# Fitting a helical minibinder to the loops of a Tox-PL-2 domain

A protein surface made mostly of loops poses a mixed chemical problem. Prolines and methionines offer nonpolar patches, but among them lie charged side chains and exposed backbone groups, which are costly to bury without a polar partner. The site studied here, on the Tox-PL-2 domain-containing protein of Neolewinella lacunae, was such a surface.

Target sequence: MQEWHNFLVGGLGVVVHNNYGVLQNIIDGISDATKQYHKKYMCKEYGTALREYLIQNGEANPKAVIFRLFDMNGNRAQMRIYHNGEEIATNGLHVGTPINGKMFDNMNPNGMDVDEWLSKFEYPPHLKLKPDVIDASQVINSFY

Starting minibinder, 91 residues: MNAKSLEELYYAFLREGATEGEVRRAIYFARAHMDYLESLKSLPPEERRRKYKEIRENVEEAVGKSRTYRIFYVILLWKLRREMGLEEFLE

Backbone model:
Amino acid sequence: MQEWHNFLVGGLGVVVHNNYGVLQNIIDGISDATKQYHKKYMCKEYGTALREYLIQNGEANPKAVIFRLFDMNGNRAQMRIYHNGEEIATNGLHVGTPINGKMFDNMNPNGMDVDEWLSKFEYPPHLKLKPDVIDASQVINSFY
Amino acid sequence: MNAKSLEELYYAFLREGATEGEVRRAIYFARAHMDYLESLKSLPPEERRRKYKEIRENVEEAVGKSRTYRIFYVILLWKLRREMGLEEFLE
């Protein structure tokens, strides 16, 4: 039981159920619609462009997931987050958009299986990384 | 490890096949962990011991996930021996 996938049933497992049933031709257009934000530290901009694209293509209320680092006292930890060996945050915050069981973000603009994507996080192990599923329209106001 | 400095550890890990990225991340994690342990010194002893236990369990679980976390643990124990009470952390 060493795979951190085994933790996901209660906490992070909920992310796989959001934005389900998006048509494949819409998914195929995501990379072009977000192309200027396929860069480090642009997860909010990528998410915003993706939200706008999804709305234009008939998704009334897209969801996003903010990932936040917390210390053992429940305070926000402003620390680096790594994903797949790359530093993706300096302040303990990241956002992705789950669609049809894949996570889309600035570093994975064509999507990665959500379970695989979650397994690639590295951060100081005394901290807790917690998901927060929100309306994508609220990401900017909730990114703290 | 019986290294005399963090630089010595860094190169030892590279010789064993770790990438620079893995070692740098591990060093960062160890520093963050030591800063957090320092912040706990103000807690009542029973609360501090409970948090040390929870941290220890999280760290031991993380070690199985990647070489980065294994390197982190070696560096953490090395720092604890030199900078803080290793015995208290392990108890």

Every structure and every effect on binding below was computed, and none was measured. In each round a script made two swaps in the binder, and the variant was compared with the working design, meaning the best one found up to that point.

## The starting interface

On binder helix 2, Arg25 formed a salt bridge with target Glu122, lay against Tyr82 and hydrogen-bonded to the Gly85 backbone. Binder Tyr28 met target Met79 and Arg80, while binder Phe29 spanned target Tyr82 and the stretch from Glu122 to Pro125. Binder His33 hydrogen-bonded to target His126.

Helix 3 reached target Met72, Asn73 and Pro125. From helix 4, binder Thr68, Tyr69 and Phe72 together covered target Glu122 and Pro125, with Tyr69 also hydrogen-bonded to the Tyr123 backbone.

## The target's proline pair and the rim

Round 1 made Ala32Val + Phe72Ile. Benchmarked against the working design, the variant ranked far lower for predicted binding. Valine kept alanine's contact with target Pro124 and added Met79, but binder Tyr28 lost Met79, and isoleucine only grazed the Pro125 that phenylalanine had covered. Crowding at position 32 may have shifted the helix, though the two swaps could not be separated.

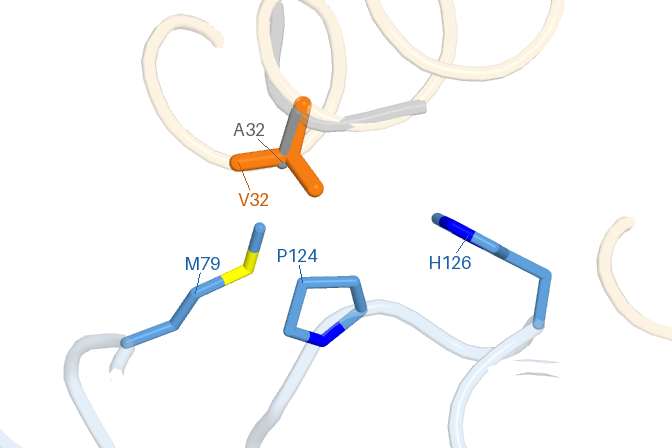
Ala32Val beside target Met79, Pro124 and His126, with the old side chain gray, the new one orange and target residues blue. Here and below, any dashes link polar atoms that lie close in one sampled model; the description keeps to bonds found in a majority of the models.

Round 2 tried Glu54Ile + Glu61Trp. One would expect this variant to bind more weakly than the working design. Isoleucine touched target Met72 as glutamate had, and tryptophan reached target His5 from a position with no steady contact before. These contacts did not explain the decline, but they showed that touching more of the target need not help.

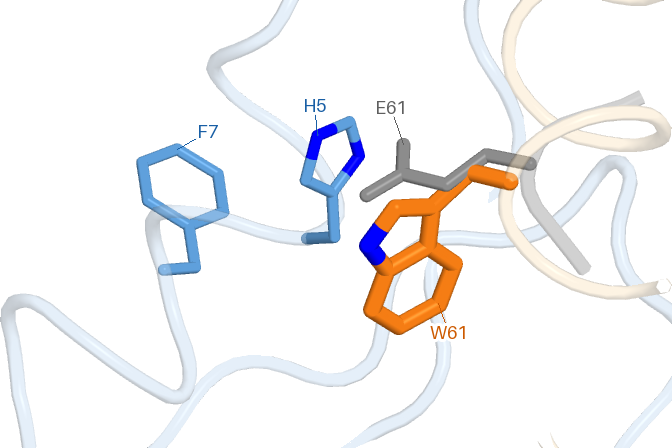
Glu61Trp with target His5 and Phe7.

Round 3 introduced Phe29Arg + Glu61Trp. As a variant of the working design, it was predicted to be a much weaker binder. The complex could not be placed reliably, so the new contacts were unknown. Phe29 had sat against target Tyr82, Pro124 and Pro125, a largely nonpolar surface that would plausibly resist a buried charge, although Trp61 may have contributed too.

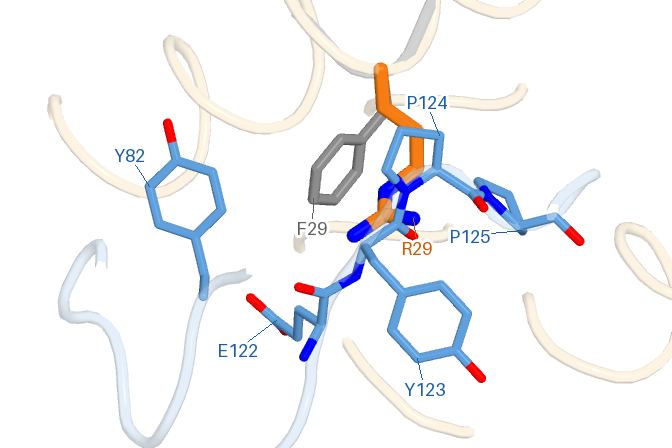
Phe29Arg, laid onto the earlier design's pose, with target Tyr82, Glu122, Tyr123, Pro124 and Pro125.

Round 4 combined Thr68Gly + Phe72Tyr. Against the working design, these swaps were predicted to leave a far poorer binder. Tyrosine preserved the ring contact with target Pro125, whereas glycine gave up threonine's contact with Glu122. Glycine also tends to destabilize helices, making it the likelier cause.

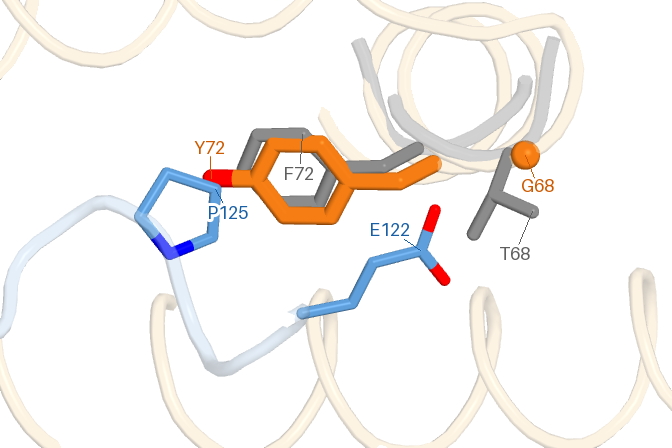
Phe72Tyr and Thr68Gly with target Glu122 and Pro125.

Round 5 paired Phe29Leu + Phe72Tyr. The modelled hold on the target stayed about as it was, and the working design was retained. Leucine touched only target Tyr123 and Pro124, but binder Tyr28 picked up Tyr82 and binder Ala32 picked up Met79. Neighbors could apparently compensate for a smaller nonpolar residue at 29. Tyr72 again met target Pro125, and its tolerance here strengthened the suspicion of glycine in round 4.

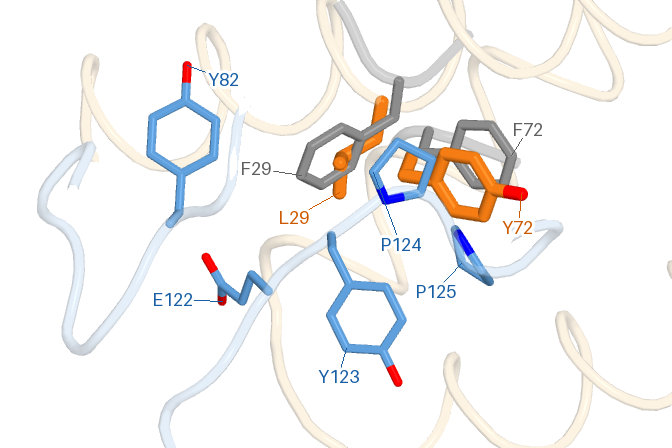
Phe29Leu and Phe72Tyr with target Tyr82, Glu122, Tyr123, Pro124 and Pro125.

## Around target Glu122, Tyr82 and Arg80

Round 6 made Glu54Tyr + Tyr69Gln. The predicted change in binding was a large decrease. Position 54 still touched target Met72, but glutamine merely brushed Tyr123 and Pro125, losing the tyrosine's packing and backbone hydrogen bond. Binder Thr68 also came away from target Glu122. A flexible amide probably could not replace a ring that both covered the loop and held a polar group against it.

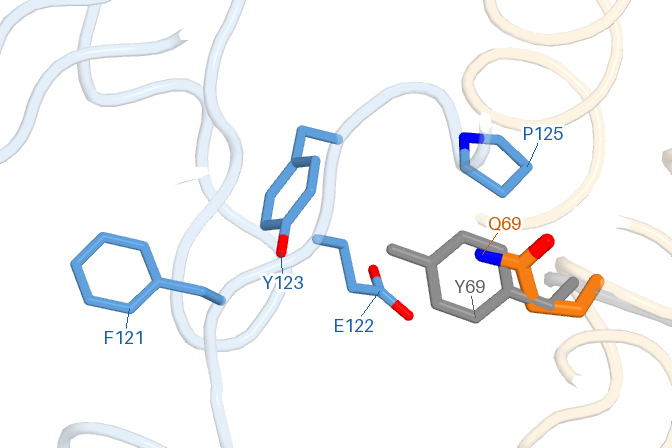
Tyr69Gln with target Phe121, Glu122, Tyr123 and Pro125.

Round 7 tested Arg25Phe + Lys65Pro. Set beside the working design, the variant ranked far lower for predicted binding. No dependable arrangement of the complex emerged. Phenylalanine could not reproduce arginine's salt bridge to target Glu122, and proline, replacing a lysine that only skimmed target Gln2, may have distorted the end of helix 3.

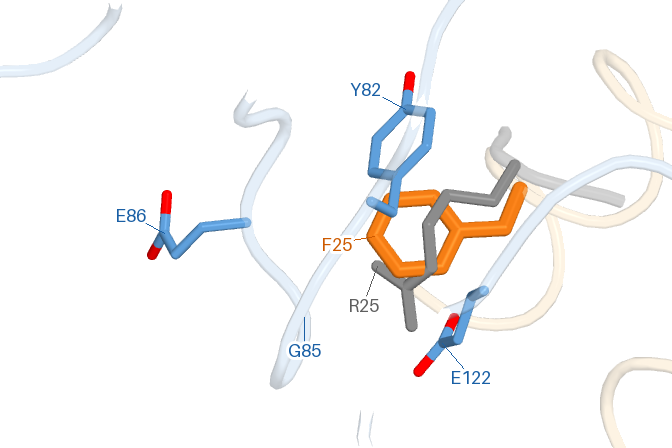
Arg25Phe with target Tyr82, Gly85, Glu86 and Glu122.

Round 8 brought Tyr28Asp + Ala62Gly. One would expect far weaker binding than from the working design. Aspartate formed a salt bridge with target Arg80, but surrendered tyrosine's packing against Met79 and Arg80 and its backbone hydrogen bond. Glycine lost alanine's contact with target Pro125. An ion pair must pay to shed water, and this one apparently did not offset the combined losses.

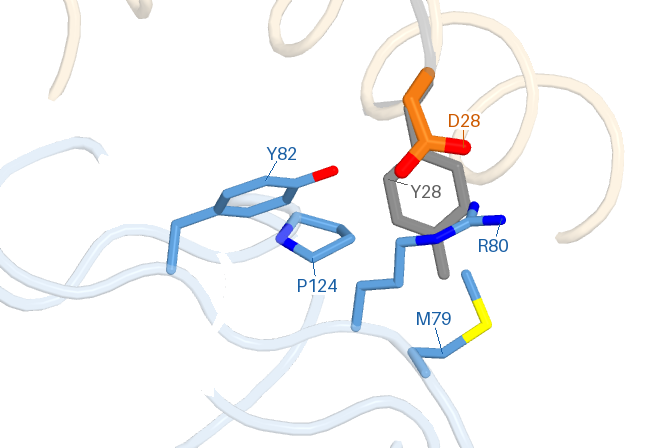
Tyr28Asp with target Met79, Arg80, Tyr82 and Pro124.

Round 9 joined Arg25Glu + Phe72Tyr. The variant was predicted to be a much weaker binder than the working design. Its position on the target was too uncertain to read contacts from. Since Tyr72 had been tolerated in round 5, the charge reversal was the likelier cause: it put an acid where arginine had paired with target Glu122.

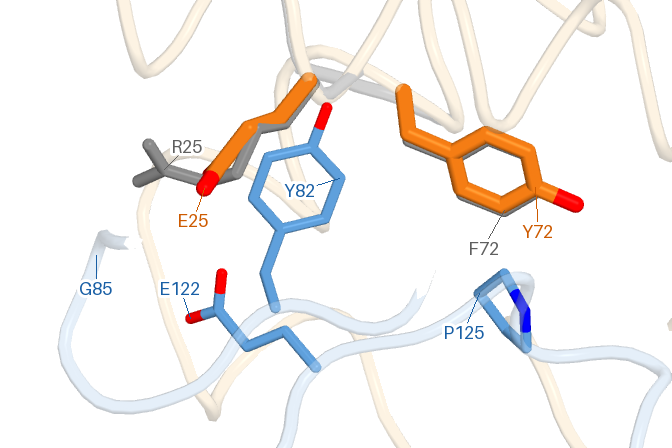
Arg25Glu and Phe72Tyr with target Tyr82, Gly85, Glu122 and Pro125.

## The target loop from Tyr123 to Leu127

Round 10 made Ala62Arg + Met84Lys. Against the working design, the pair was predicted to give a better binder, and both swaps were carried forward. Alanine had touched only target Pro125. Arginine lay along Tyr123 and Pro125 and hydrogen-bonded to the backbone of Tyr123, Pro125 and Leu127. Its long chain and multiple donors suit a loop with exposed carbonyls. Binder position 84 had no steady target contact before or after, so arginine was the more plausible source of the gain, though it was not tested alone.

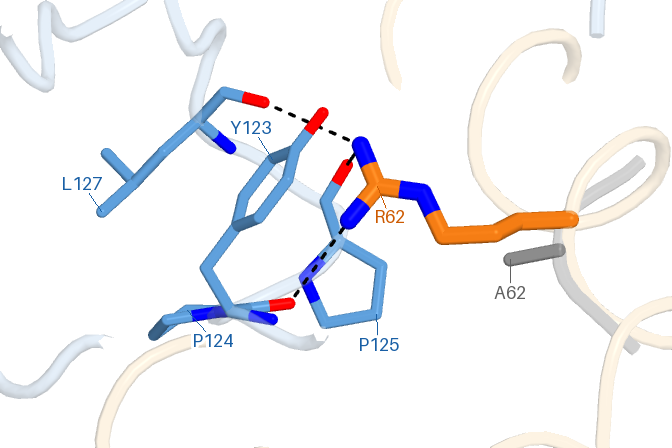
Ala62Arg with target Tyr123, Pro124, Pro125 and Leu127.

Round 11 tried Arg25Pro + Phe72Leu. The modelled hold became looser than the new working design's. Proline kept only the contact with target Tyr82, dropping the salt bridge and the Gly85 hydrogen bond. Leucine still met target Pro125, but binder Phe29 lost that residue and binder Arg62 lost its hydrogen bond to it, suggesting a disturbance beyond the swapped positions.

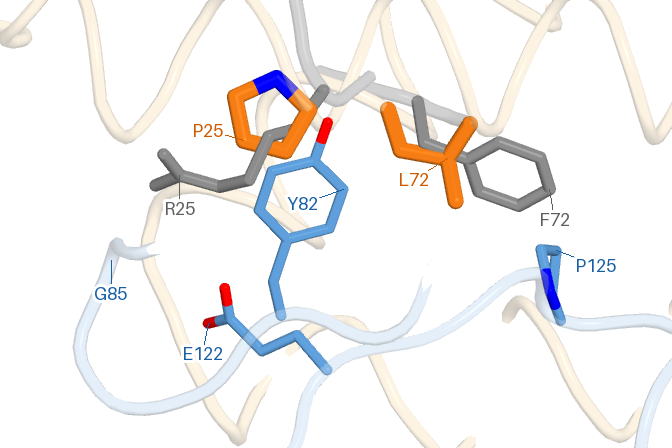
Arg25Pro and Phe72Leu with target Tyr82, Gly85, Glu122 and Pro125.

Round 12 introduced His33Val + Tyr73Leu. The predicted change in binding was an increase, and both swaps entered the working design. Binder His33, originally hydrogen-bonded to target His126, had by then retained only a glancing contact. Valine settled against that ring, perhaps because a compact nonpolar group fitted better than an underused polar one. Neither residue at binder position 73 touched the target steadily, but an effect through the binder's own packing remained possible.

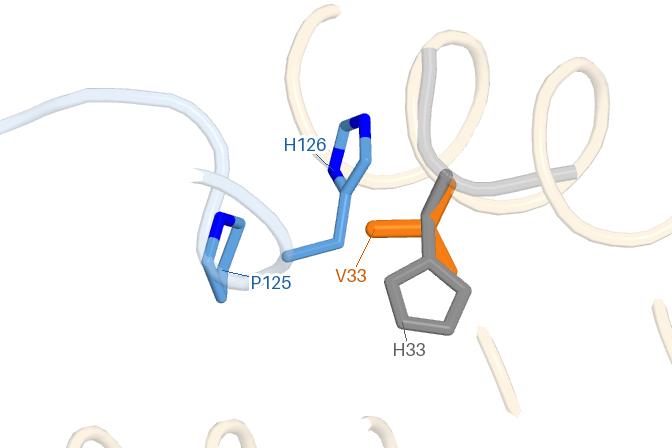
His33Val with target Pro125 and His126.

## Binder helices 2 and 3 across target Tyr82 and Pro125

Round 13 combined Arg25Tyr + Arg62Phe. Benchmarked against the working design, it ranked far lower for predicted binding. The rings preserved much of the packing, and Tyr25 even hydrogen-bonded to the target's Gly85 backbone. What disappeared was the salt bridge to target Glu122 and every hydrogen bond from position 62, which suggested that the arginines supplied more than bulk.

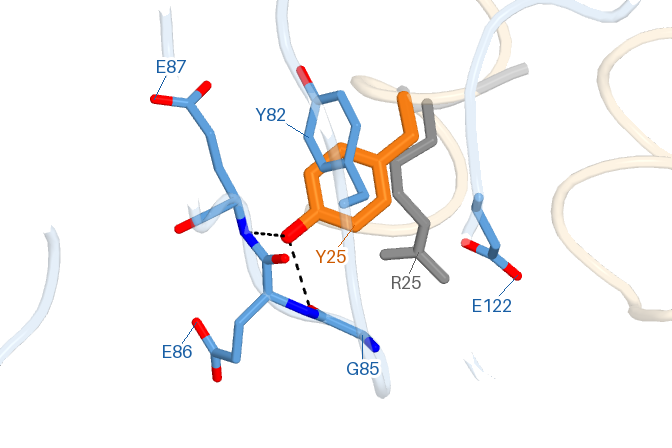
Arg25Tyr with target Tyr82, Gly85, Glu86, Glu87 and Glu122.

Round 14 tested Arg25Leu + Tyr36His. One would expect it to bind far more weakly than the working design. Leucine retained target Tyr82 but neither of arginine's polar links. Histidine kept tyrosine's contact with target His126 but no longer reached Met72. Both ends of the helix 2 contact surface were thinned, and either could have mattered.

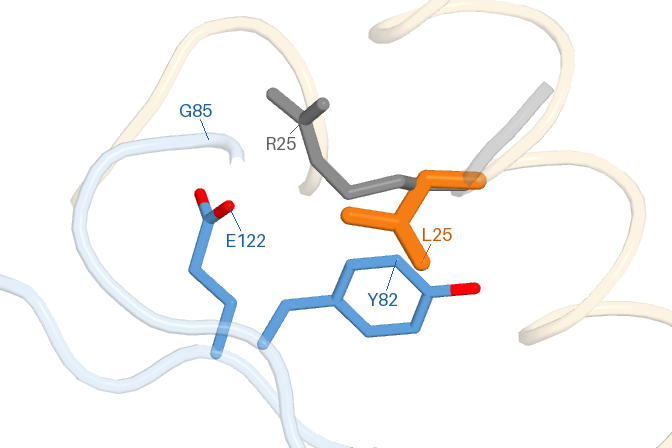
Arg25Leu with target Tyr82, Gly85 and Glu122.

Round 15 paired Val59Ser + Phe72Val. The variant was predicted to be about as effective a binder as the working design, and was not adopted. Serine sat against target Pro125, which Val59 had only grazed, and Val72 maintained phenylalanine's contact there. Binder Phe29 and Tyr69 lost that proline while binder Val33 gained it. The packing seemed able to redistribute, so position 72 did not strictly need a ring.

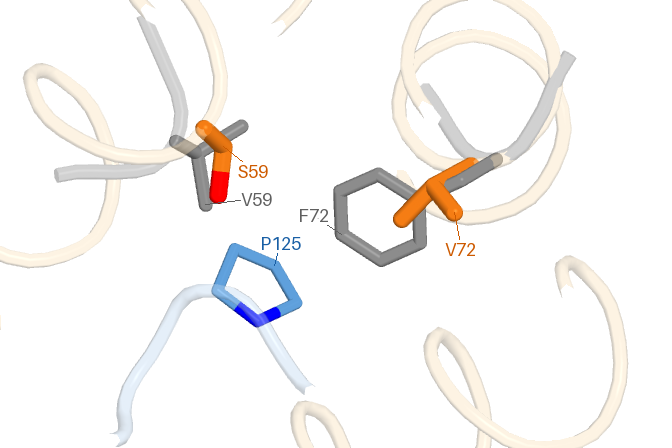
Phe72Val and Val59Ser with target Pro125.

Round 16 made Arg25Ala + Phe29His. Against the working design, this was predicted to leave a poorer binder. Alanine touched only target Tyr82, and histidine kept Tyr82, Tyr123 and Pro124 while losing Glu122 and Pro125. Binder Asn58 and Val59 gained contacts with target Pro125, which may have cushioned the loss of the salt bridge.

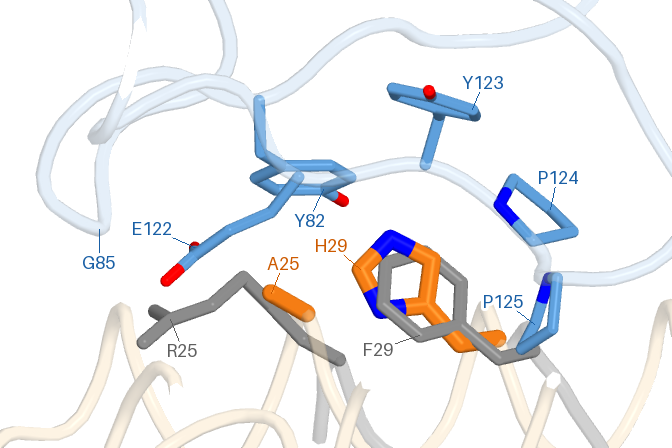
Phe29His and Arg25Ala with target Tyr82, Gly85, Glu122, Tyr123, Pro124 and Pro125.

Round 17 tried Arg25Asp + Ala32Ser. The modelled hold on the target became much looser. Aspartate kept only target Tyr82 and placed a negative charge near Glu122, from which binder Thr68 also withdrew. Serine retained target Pro124 but lost the Met79 contact that alanine made in the working design. As in round 9, repulsion between acids was a reasonable inference.

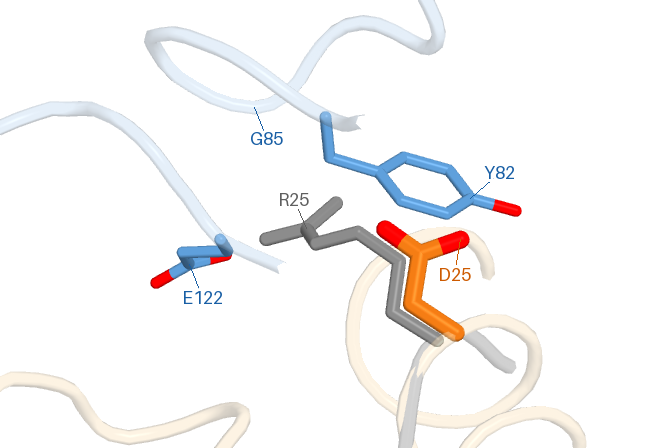
Arg25Asp with target Tyr82, Gly85 and Glu122.

## Binder helices 3 and 4 beside target Tyr123

Round 18 introduced Ile55Pro + Tyr69Arg. The predicted change in binding was a steep decrease. Proline kept isoleucine's contact with target Met72, lost His126 and probably strained helix 3. Arginine only skimmed the loop that tyrosine had gripped, forming no salt bridge despite the nearby target Glu122. Binder Ser66 and Thr68 lost that glutamate, and binder Arg62 lost its bond to the target's Tyr123 backbone.

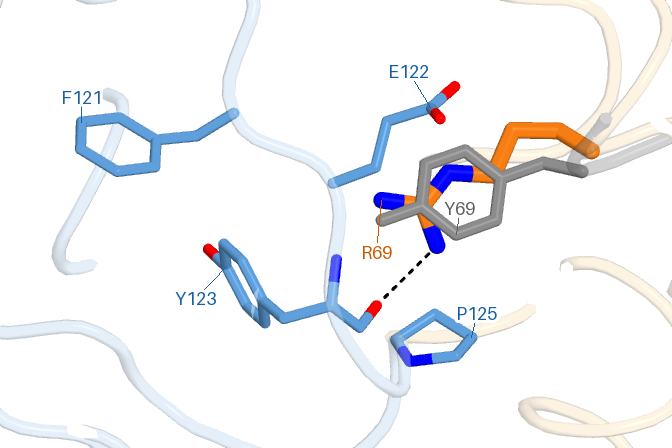
Tyr69Arg with target Phe121, Glu122, Tyr123 and Pro125.

Round 19 combined Val59Tyr + Tyr69Arg. Compared with the working design, it ranked far lower for predicted binding. Neither new side chain made steady contact, so valine's light touch on target Pro125 and all of Tyr69's interactions were gone. Binder Arg62 lost its bond to target Leu127, and binder Thr68 again left target Glu122. Every replacement of Tyr69 had dislodged Thr68, suggesting that the tyrosine helped seat helix 4.

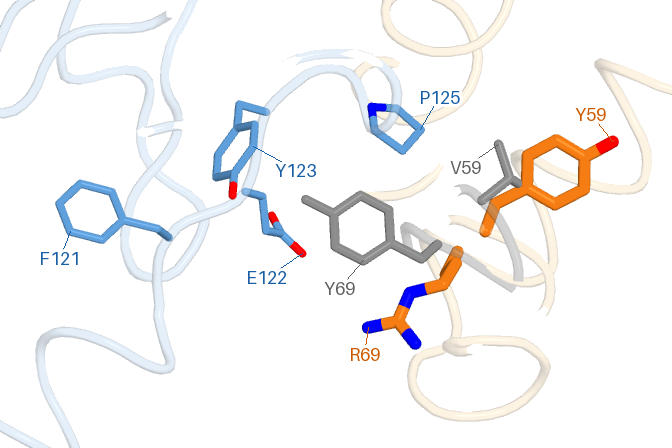
Tyr69Arg and Val59Tyr with target Phe121, Glu122, Tyr123 and Pro125.

## What the target wants from a binder

The best design overall came from round 12 and carried His33Val + Ala62Arg + Tyr73Leu + Met84Lys. It ranked far above the start for predicted binding, with a confidently modelled interface.

Final sequence: MNAKSLEELYYAFLREGATEGEVRRAIYFARAVMDYLESLKSLPPEERRRKYKEIRENVEERVGKSRTYRIFLVILLWKLRREKGLEEFLE

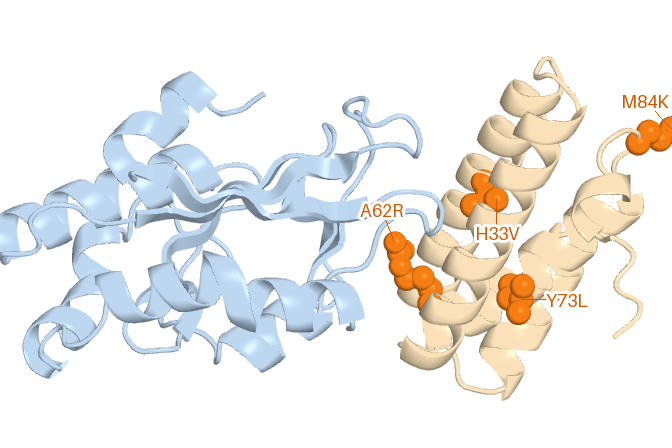
The whole final complex, with the target pale blue, the binder pale orange and side chains that differ from the start as orange spheres.

Because swaps always came in pairs, the preferences of single positions remained inferences. The predictions favored three polar anchors on the binder: Arg25 paired with target Glu122, Arg62 donating hydrogen bonds to the backbone of target Tyr123 and Leu127, and Tyr69 covering target Glu122 and Pro125 while bonding to the Tyr123 backbone. Every variant that replaced one of these was predicted to bind more weakly.

Around them, the predictions favored close, mostly nonpolar packing: Tyr28 against target Met79 and Arg80, phenylalanine or possibly leucine at 29, a small Ala32, a compact Val33 against target His126, and Tyr36 and Ile55 bridging target Met72 and His126. Binder Thr68 was best left beside target Glu122, while position 72 accepted tyrosine or valine with suitable partners.

The predictions argued against acids at binder position 25, a charge at 29, glycine or proline in the contacting helices, and trading a well-seated tyrosine for a charged residue merely because an opposite charge lay nearby.